# Side-chain changes in an antibody against RsfS

A tryptophan one residue from the C-terminus marks this site on RsfS, the ribosomal silencing factor from Pasteurellaceae. It belongs to a helical stretch that joins several strands and loops to form a surface of mixed nonpolar and charged side chains. The binder is an antibody Fv.

Target sequence: MRERNVEQNLVEFLTKTLDDLKAQDILAIDVKGKSSITDTMILATGTSSRHVASTAERLITEAKQAGFEVFGDEGKAVADWIVVDFGQAIVHLLQSDSREMYQLEKLWA

Starting design: VH: EVTLKESGPALVKPTQTLTLTCTFSGFSLASYRVMVGWIRQPPGKALEWLANIVLDPFKFYNPSLKNRLTISKDTSKNQVVLTMTNMDPVDTATYYCARIDARELLVWGQGTMVTVSS VL: DIQMTQSPSSLSASVGDRVTITCLASEDINNKLAWYQQKPGKAPKLLIYAADNLGSGVPSRFSGSGSGTDYTLTISSLQPEDFATYYCQQYDDLPWTFGGGTKVEIK

Modelled complex:
């Protein structure tokens, strides 16, 4: 599989899976040329810490079952903001208060 | 107990680049998600936000400073670093770092005075 | 940028006085407003966040109120240690901005 096609397939998979798990305000940000660690940042909002945690766990499980690598995750203990590293994409799952406070979509500029 | 300490030169000559470091104690930047900001206060004047960082690429720079700023986080050293290019006497100020957390109180460092003069 | 207009710029008061400081935002900041106290040579100290929530360890004589664009800090009975400069700050939109400050002086 070509590297570009793998990224597109990964981003589509992650976005669809987040939507199926009822994450809100899903936004994919192309950071090629702006970040040295990934090509796409995906933001999503959970309705509670429990929803954020369960979504992260299911996302990791389903991604592995679909043949995607998971390079790590952070933040599950508090679950106000969980980061999951898929290599060519990084998923940020936040509770609404954290999403509003950090304004990540504005910070990347 | 979480503390922040700013470090850097007390005196900088005009046109030089200022480098400031904020070092965290009692808290791991690698283990927790927080926003760190830099603020300055010229003597007798109002406070001004300079930059915010959560993690790369999530950064913000005050537009008034015309790309003079670079902020980075070094989790291995538990530090946040600010650089400011082309220093001028009007940049003389006390520089603070601060931790910002959606669930906890805002915490400021003690500040470091930077004087820009020949 | 959201402009924060703070008033008064200074005031003189006696121990025991009720002191009120006002902060006006140029647009609705959705209660994302903090109040700080700063003494000479010291860093600002958080007093109030989210417009009306008392910071940790802050005496109950301090209170915040307001919504939308209009916010107020009240000190119900001024103490000797309260003579300082007070700042409001919005954190609703970037860049985050501060009011010009209110210096509270003895007399």
């Amino acid at each position: 599989m070509r590297e570009r096609n793998v990224e597109q397939n990964l981003v589509e998979f992650l976005t669809k899976t987040l939507d199926d798990l009822k994450a809100q305000d899903i936004l994919a940000i192309d950071v090629k040329g702006k970040s040295s660690i990934t090509d796409t940042m995906i933001l999503a909002t959970g309705t509670s810490s429990r929803h954020v945690a369960s979504t992260a766990e299911r996302l990791i499980t389903e991604a592995k079952q679909a043949g995607f690598e998971v390079f790590g995750d952070e933040g599950k203990a508090v679950a106000d903001w969980i980061v999951v590293d898929f290599g060519q994409a990084i998923v940020h799952l936040l509770q609404s208060d954290s999403r509003e406070m950090y304004q990540l979509e504005k910070l990347w500029a | 107990e979480v503390t922040l300490k700013e470090s850097g030169p007390a005196l900088v000559k005009p046109t030089q680049t200022l480098t400031l470091t904020c070092t965290f104690s009692g808290f791991s930047l690698a283990s927790y998600r927080v926003m760190v900001g830099w603020i300055r206060q010229p003597p007798g004047k109002a406070l001004e936000w300079l930059a915010n960082i959560v993690l790369d690429p999530f950064k913000f720079y005050n537009p008034s400073l015309k790309n003079r700023l670079t902020i980075s986080k070094d989790t291995s050293k538990n530090q946040v670093v600010l650089t400011m290019t082309n220093m001028d006497p009007v940049d003389t100020a006390t520089y603070y770092c601060a931790r910002i957390d959606a669930r906890e109180l805002l915490v400021w460092g003690q500040g470091t005075m930077v004087t820009v003069s020949s | 940028d959201i402009q924060m207009t703070q008033s008064p710029s200074s005031l003189s008061a006696s121990v025991g006085d009720r002191v009120t400081i006002t902060c006006l935002a140029s647009e609705d900041i959705n209660n994302k407003l903090a109040w700080y106290q700063q003494k000479p040579g010291k860093a600002p100290k958080l007093l109030i966040y989210a417009a009306d929530n008392l910071g940790s360890g802050v005496p109950s004589r301090f209170s915040g109120s307001g919504s939308g664009t209009d916010y107020t800090l009240t000190i119900s009975s001024l103490q000797p240690e309260d003579f300082a400069t007070y700042y409001c700050q919005q954190y609703d939109d970037l860049p985050w901005t501060f009011g010009g400050g209110t210096k509270v002086e003895i007399k």

All structures and binding effects here come from calculation, not experiment. Numbering runs sequentially along each chain and follows no antibody scheme. Binder residues are labelled heavy or light, and all others belong to the target. Each step is compared with the working design, the best variant up to that point.

## Step 1: light Leu94Val

Light Leu94, in CDR-L3, rests against target Leu107. Shortening it to valine brings a large predicted loss, so leucine stays. The variant yields no reliable model of the complex, leaving no new contacts to inspect. Possibly valine, which branches closer to the backbone, cannot reach Leu107.

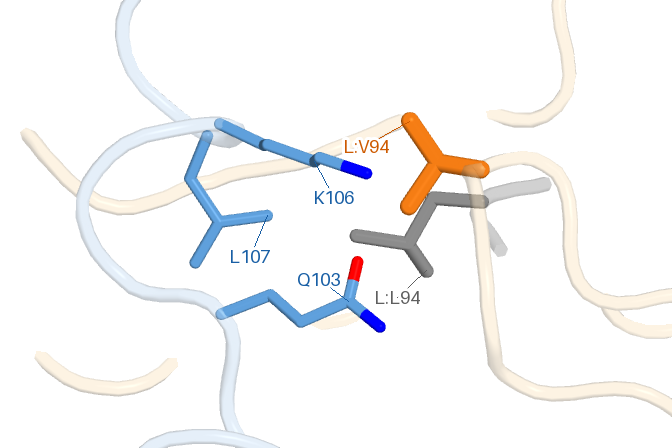
Light Leu94Val beside target Gln103, Lys106 and Leu107, with the old side chain gray, the new one orange and target residues blue. Throughout, dashed lines are the polar contacts of just the one model drawn; only those that persist from model to model count as bonds in the text.

## Step 2: heavy Phe60Gly

Heavy Phe60, in CDR-H2, also leans on Leu107, and glycine removes its side chain entirely. The variant is predicted to bind far better and becomes the working design.

Glycine hardly grazes Leu107, but contacts shift elsewhere. Heavy Ser31 and the backbone of heavy Tyr32 gain hydrogen bonds to Glu74, and that tyrosine meets Val83. Heavy Arg33 gives up its salt bridge with Glu74, and heavy Pro57 leaves Ser35. The bulky ring may have kept the rest of the heavy chain from settling onto the target.

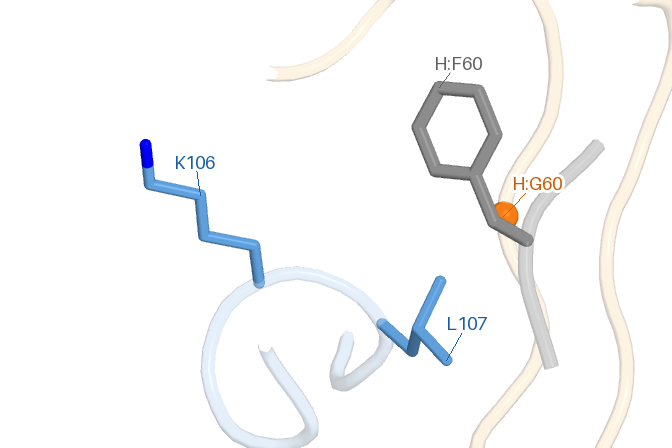
Heavy Phe60Gly with target Lys106 and Leu107.

## Step 3: heavy Pro57Asp

Aspartate replaces heavy Pro57, a CDR-H2 residue now lying against Val31, Lys34 and Trp108. Predicted affinity is much lower, and the change is dropped.

The aspartate finds no lasting partner. Leu107 loses its contact with heavy Asn52 and its backbone hydrogen bond with heavy Lys59, while heavy Tyr32 leaves Ile90. Stripping water from a carboxylate is costly, which probably makes it a poor neighbour for valine and tryptophan.

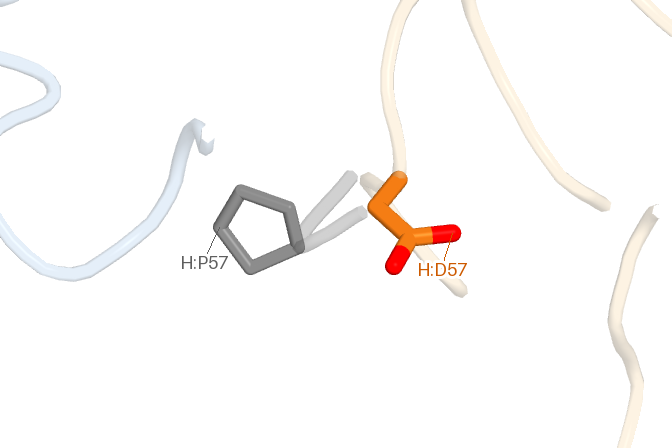
Heavy Pro57Asp, with the old binder overlaid on the new pose and no target residue near enough to draw.

## Step 4: heavy Val54Met

Heavy Val54 touches Trp81 from CDR-H2. Lengthening it to methionine gives a predicted loss, so valine remains.

Methionine keeps Trp81 and reaches Leu104, and several other heavy residues add contacts, although heavy Asn52 comes away from Leu107. These contacts do not readily explain the loss. Fitting a long, flexible side chain here may cost more than the added packing returns.

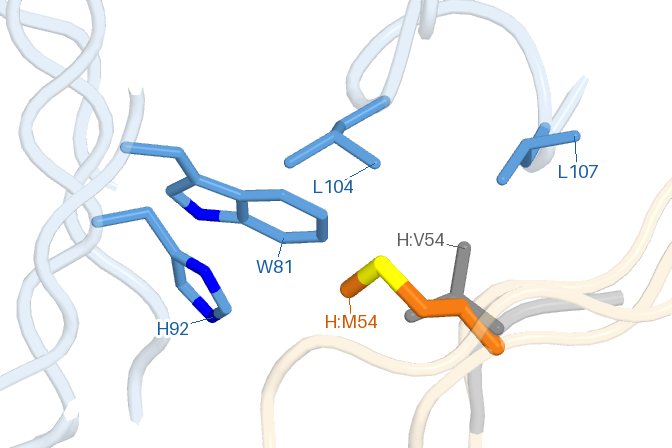
Heavy Val54Met among target Trp81, His92, Leu104 and Leu107.

## Step 5: heavy Met35Ile/Lys59Ile

Two residues become isoleucine: heavy Met35 in CDR-H1, which contacts Tyr102 and Leu107, and heavy Lys59 in CDR-H2, which bonds backbone to backbone with Leu107. The pair is predicted to bind far worse, and neither change is kept.

The backbone bond survives. Heavy Ile35 holds Tyr102 but trades Leu107 for Trp81. Other contacts with the helical stretch disappear too: heavy Asn52 with Leu107, heavy Ala102 with Ser98, and light Trp96 with Met101. This suggests a looser fit along that stretch, but either change could be responsible.

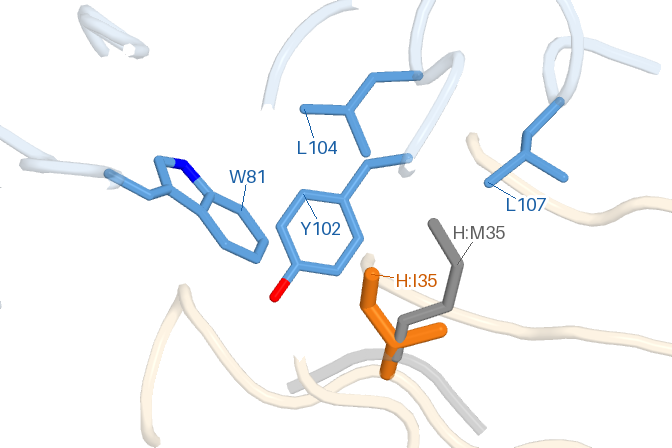
Heavy Met35Ile with target Trp81, Tyr102, Leu104 and Leu107.

## Step 6: heavy Pro57Val/Leu105Gly

Valine replaces heavy Pro57 beside Val31, Lys34 and Trp108, while glycine replaces heavy Leu105, a CDR-H3 residue touching Met101. Together they produce a predicted gain, and both enter the working design.

Heavy Val57 lies against Lys34, Ser35 and Trp108, whereas heavy Gly105 has no persistent contact. Heavy Asp56 now touches and hydrogen-bonds to Ser35, and heavy Val54 reaches Leu104. Unlike aspartate, valine preserves a nonpolar surface beside Trp108, and it may free the loop from proline's constraint. Neither change is tested alone, so the credit cannot be divided.

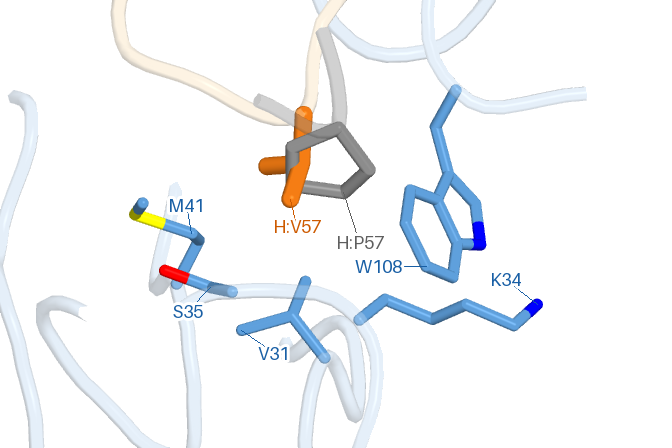
Heavy Pro57Val with target Val31, Lys34, Ser35, Met41 and Trp108.

## Step 7: light Asp92Lys

Light Asp92, in CDR-L3, hydrogen-bonds to Gln103 through its backbone. With lysine reversing the charge, predicted affinity is higher, and the change is carried forward.

The same backbone bond remains, so direct contacts do not account for the gain. Longer-range electrostatics might: the light chain faces acidic Asp97 and Glu100, which should favor a positive neighbour over a negative one.

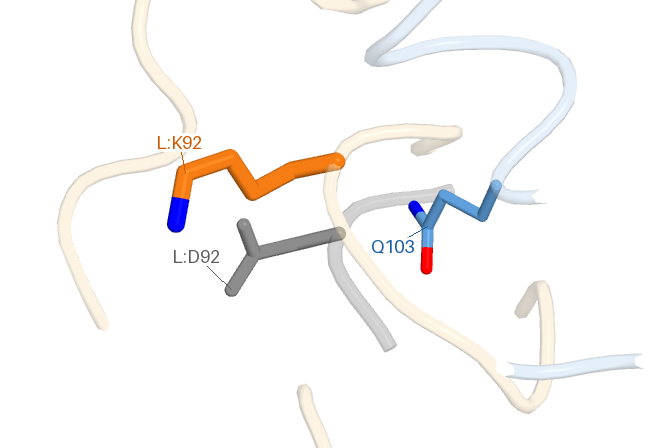
Light Asp92Lys next to target Gln103.

## Step 8: heavy Phe58Tyr

Heavy Phe58, in CDR-H2, nestles among Met41, Leu104, Leu107 and Trp108. Tyrosine adds a hydroxyl to its ring. The result is a large predicted loss, and phenylalanine is retained.

Tyrosine touches the same residues but gains no hydrogen bond, and heavy Tyr32 loses Ile37. The likely problem is a polar group pushed into a hydrophobic pocket that offers it little room and no partner.

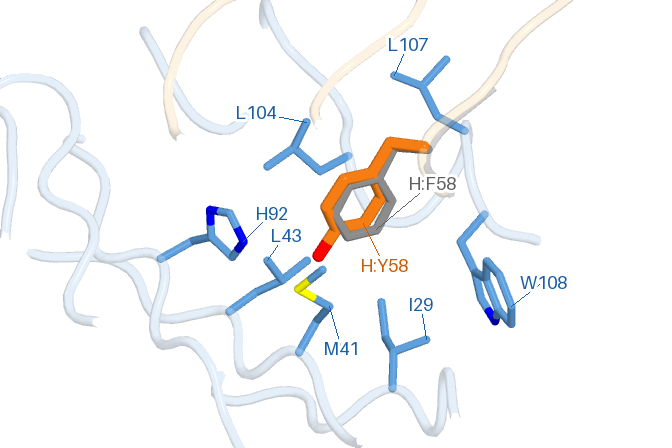
Heavy Phe58Tyr among target residues including Met41, His92, Leu104, Leu107 and Trp108.

## Step 9: heavy Tyr32Arg/Ile100Val

Heavy Tyr32, in CDR-H1, spans Ile37, Val83, Asp85 and Ile90, with a backbone hydrogen bond to Glu74. Heavy Ile100, in CDR-H3, just brushes Met101 and Tyr102. Changing them to arginine and valine leaves predicted affinity about level, and the working design stands.

Arginine keeps the backbone bond and exchanges the ring's packing for a salt bridge with Asp85, while valine settles against Tyr102. The new interactions may roughly repay the lost ones.

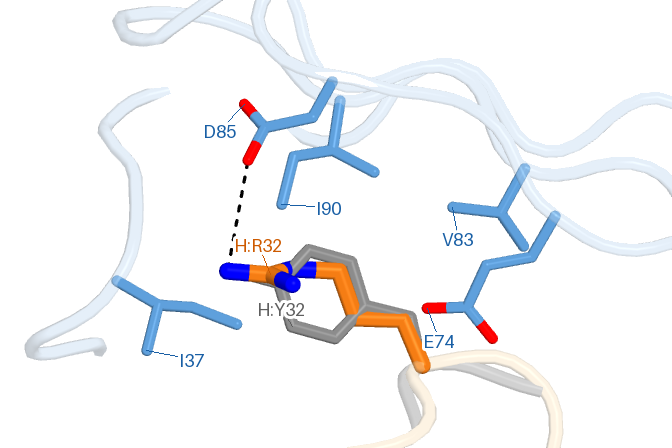
Heavy Tyr32Arg with target Ile37, Glu74, Val83, Asp85 and Ile90.

## Step 10: heavy Tyr32Leu/Ile100Val

Leucine now replaces heavy Tyr32 on the patch around Val83, again with valine for the lightly engaged heavy Ile100. This pair is predicted to bind about as well as the working design and is not adopted.

Leucine contacts Glu74, Val83 and Asp85, heavy Arg33 picks up Val83, and the valine only skims Met101 and Tyr102. The backbone bond to Glu74 persists with tyrosine, arginine and leucine alike, which may help explain the position's tolerance.

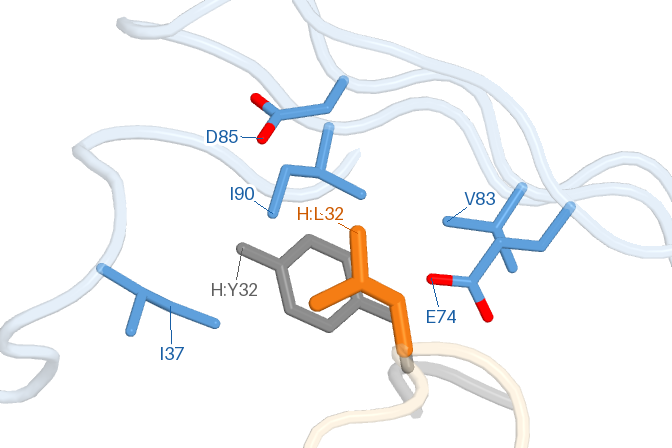
Heavy Tyr32Leu with target Ile37, Glu74, Val83, Asp85 and Ile90.

## Step 11: heavy Ala102Leu

In CDR-H3, heavy Ala102 sits against Ser98, Met101 and Tyr102, and its backbone hydrogen-bonds to that tyrosine. Enlarging it to leucine makes no appreciable predicted difference, so alanine stays.

Leucine retains the bond and packs against Asp97 and Met101, while heavy Arg103 loses Val78. The extra bulk seems to relocate contact without improving it.

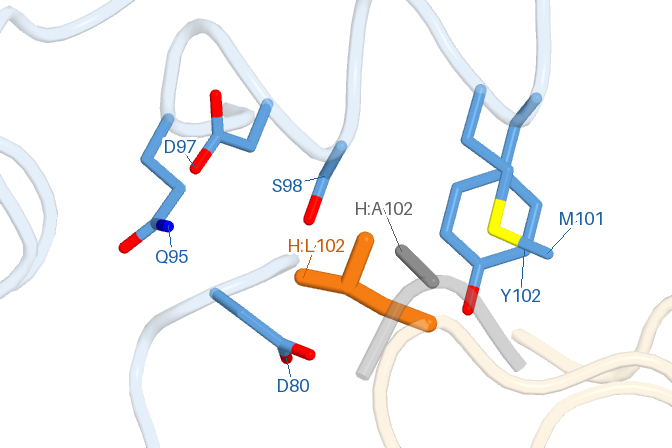
Heavy Ala102Leu near target residues including Asp97, Ser98, Met101 and Tyr102.

## Step 12: light Gly55Ala

Light Gly55, in CDR-L2, has no regular contact with the target. With alanine there, predicted binding is essentially unchanged, and glycine is kept. Alanine makes no lasting contact either, so its methyl group probably lies too far away to matter.

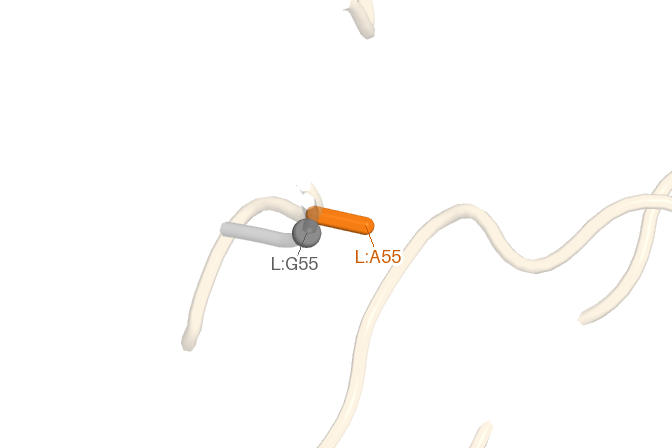
Light Gly55Ala, with no target residue near enough to draw.

## Step 13: heavy Phe58Val

Valine takes the place of the heavy Phe58 ring among Met41, Leu104, Leu107 and Trp108. Predicted affinity is far lower, and the change is discarded.

Valine reaches all of these except Trp108. New contacts elsewhere, including a backbone bond between heavy Lys59 and Trp108, do not compensate. Taken with the tyrosine result, this suggests that the pocket needs a side chain both large and nonpolar.

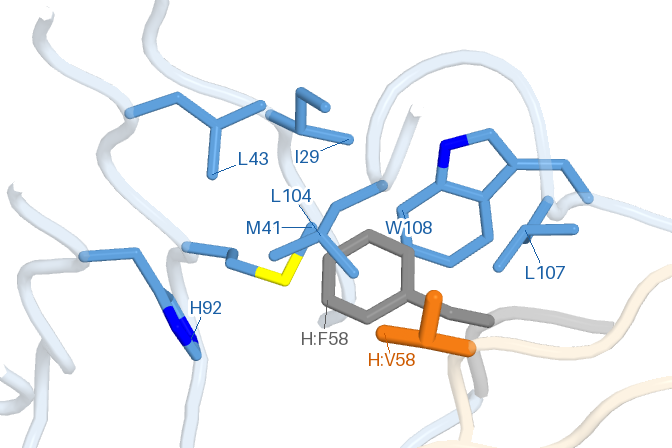
Heavy Phe58Val among target residues including Met41, Leu104, Leu107 and Trp108.

## Step 14: heavy Arg33Phe

Heavy Arg33, in CDR-H1, runs along Glu74, Gly75 and Trp81, forms a salt bridge with Asp80 and hydrogen-bonds to the Trp81 backbone. Substituting phenylalanine causes a large predicted loss, so arginine remains.

The ring covers the same residues but makes neither polar interaction, and heavy Tyr32 loses Ile37 while gaining packing against Glu74. Arginine's charged tip therefore appears to supply something that packing cannot.

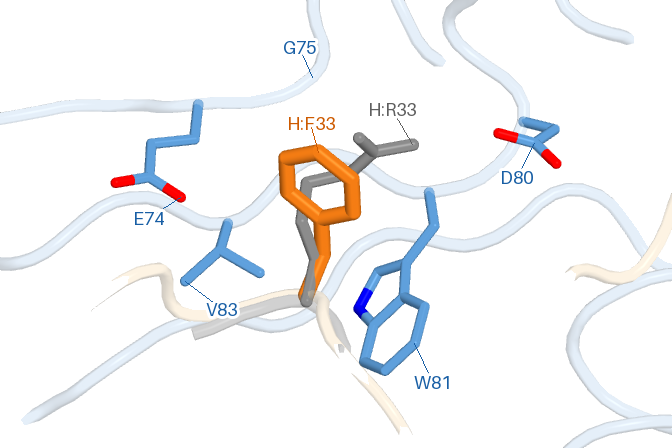
Heavy Arg33Phe with target Glu74, Gly75, Asp80, Trp81 and Val83.

## Step 15: heavy Arg33Tyr

Tyrosine replaces the same heavy Arg33, the partner of Asp80 and Trp81. The variant is predicted to bind worse and is set aside.

Tyrosine lies against Glu74, Trp81 and Val83 without reproducing arginine's polar bonds. Heavy Ser31 and heavy Tyr32 also lose their hydrogen bonds to Glu74. The penalty is smaller than with phenylalanine, but both results point to the value of a positive hydrogen-bond donor here.

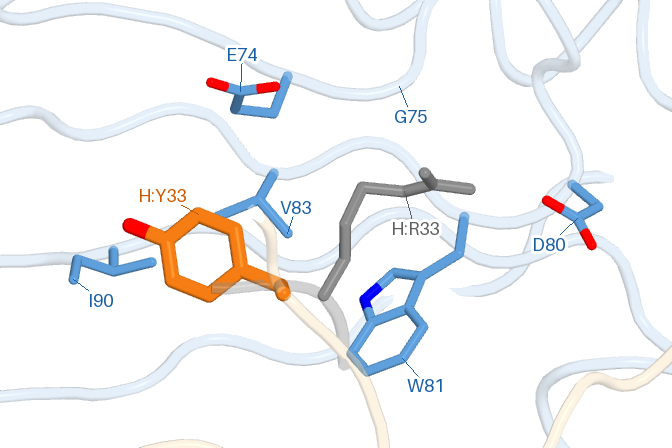
Heavy Arg33Tyr with target Glu74, Gly75, Asp80, Trp81, Val83 and Ile90.

## Step 16: heavy Ile100Val

Heavy Ile100, in glancing contact with Met101 and Tyr102, now becomes valine on its own. Predicted affinity holds about steady, and isoleucine stays. Valine rests against Met101, apparently to little effect. This also suggests that it masks no substantial effect of the heavy Tyr32 changes in steps 9 and 10.

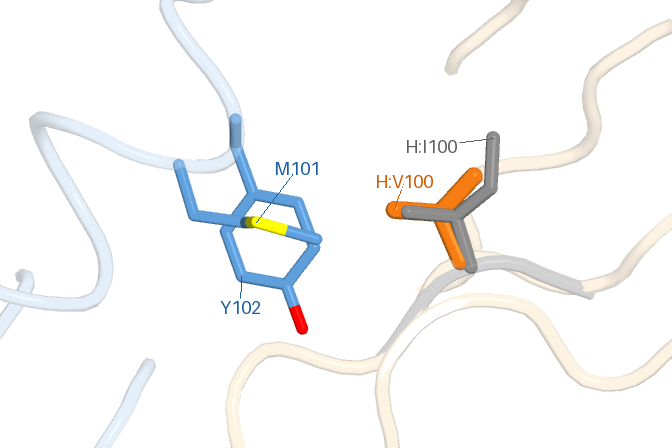
Heavy Ile100Val beside target Met101 and Tyr102.

## The final design: heavy Pro57Val/Phe60Gly/Leu105Gly and light Asp92Lys

The best design of the series combines the changes from steps 2, 6 and 7, and it is predicted to bind far better than the start. Its interface is modelled with confidence.

Final sequence: VH: EVTLKESGPALVKPTQTLTLTCTFSGFSLASYRVMVGWIRQPPGKALEWLANIVLDVFKGYNPSLKNRLTISKDTSKNQVVLTMTNMDPVDTATYYCARIDAREGLVWGQGTMVTVSS VL: DIQMTQSPSSLSASVGDRVTITCLASEDINNKLAWYQQKPGKAPKLLIYAADNLGSGVPSRFSGSGSGTDYTLTISSLQPEDFATYYCQQYKDLPWTFGGGTKVEIK

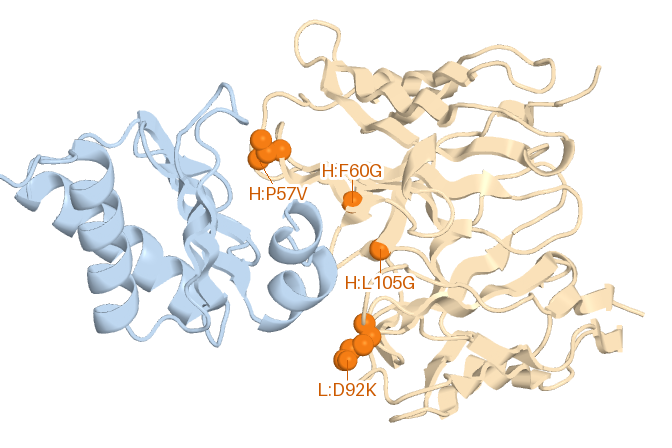
The whole final complex, with the target pale blue, the binder pale orange and side chains that differ from the start as orange spheres.

## What RsfS wants from a binder

The predictions favor two anchors: phenylalanine at heavy 58, filling the pocket of Met41, Leu104, Leu107 and Trp108, and arginine at heavy 33, pairing with Asp80 and the Trp81 backbone. Around them, they favor glycine over phenylalanine at heavy 60, compact valine at heavy 54, and lysine over aspartate at light 92. Valine at heavy 57 and glycine at heavy 105 are supported only as a pair. Leucine is preferred to valine at light 94, at least in the starting design. Heavy 32, 100 and 102 and light 55 tolerate the alternatives tried.

The predictions argue against shrinking heavy 58 or adding a hydroxyl to it, placing an uncharged aromatic at heavy 33, putting aspartate at heavy 57, and combining isoleucines at heavy 35 and 59. Across this site, they reward side chains that suit their neighbours in size and polarity more consistently than side chains that simply touch more of the target.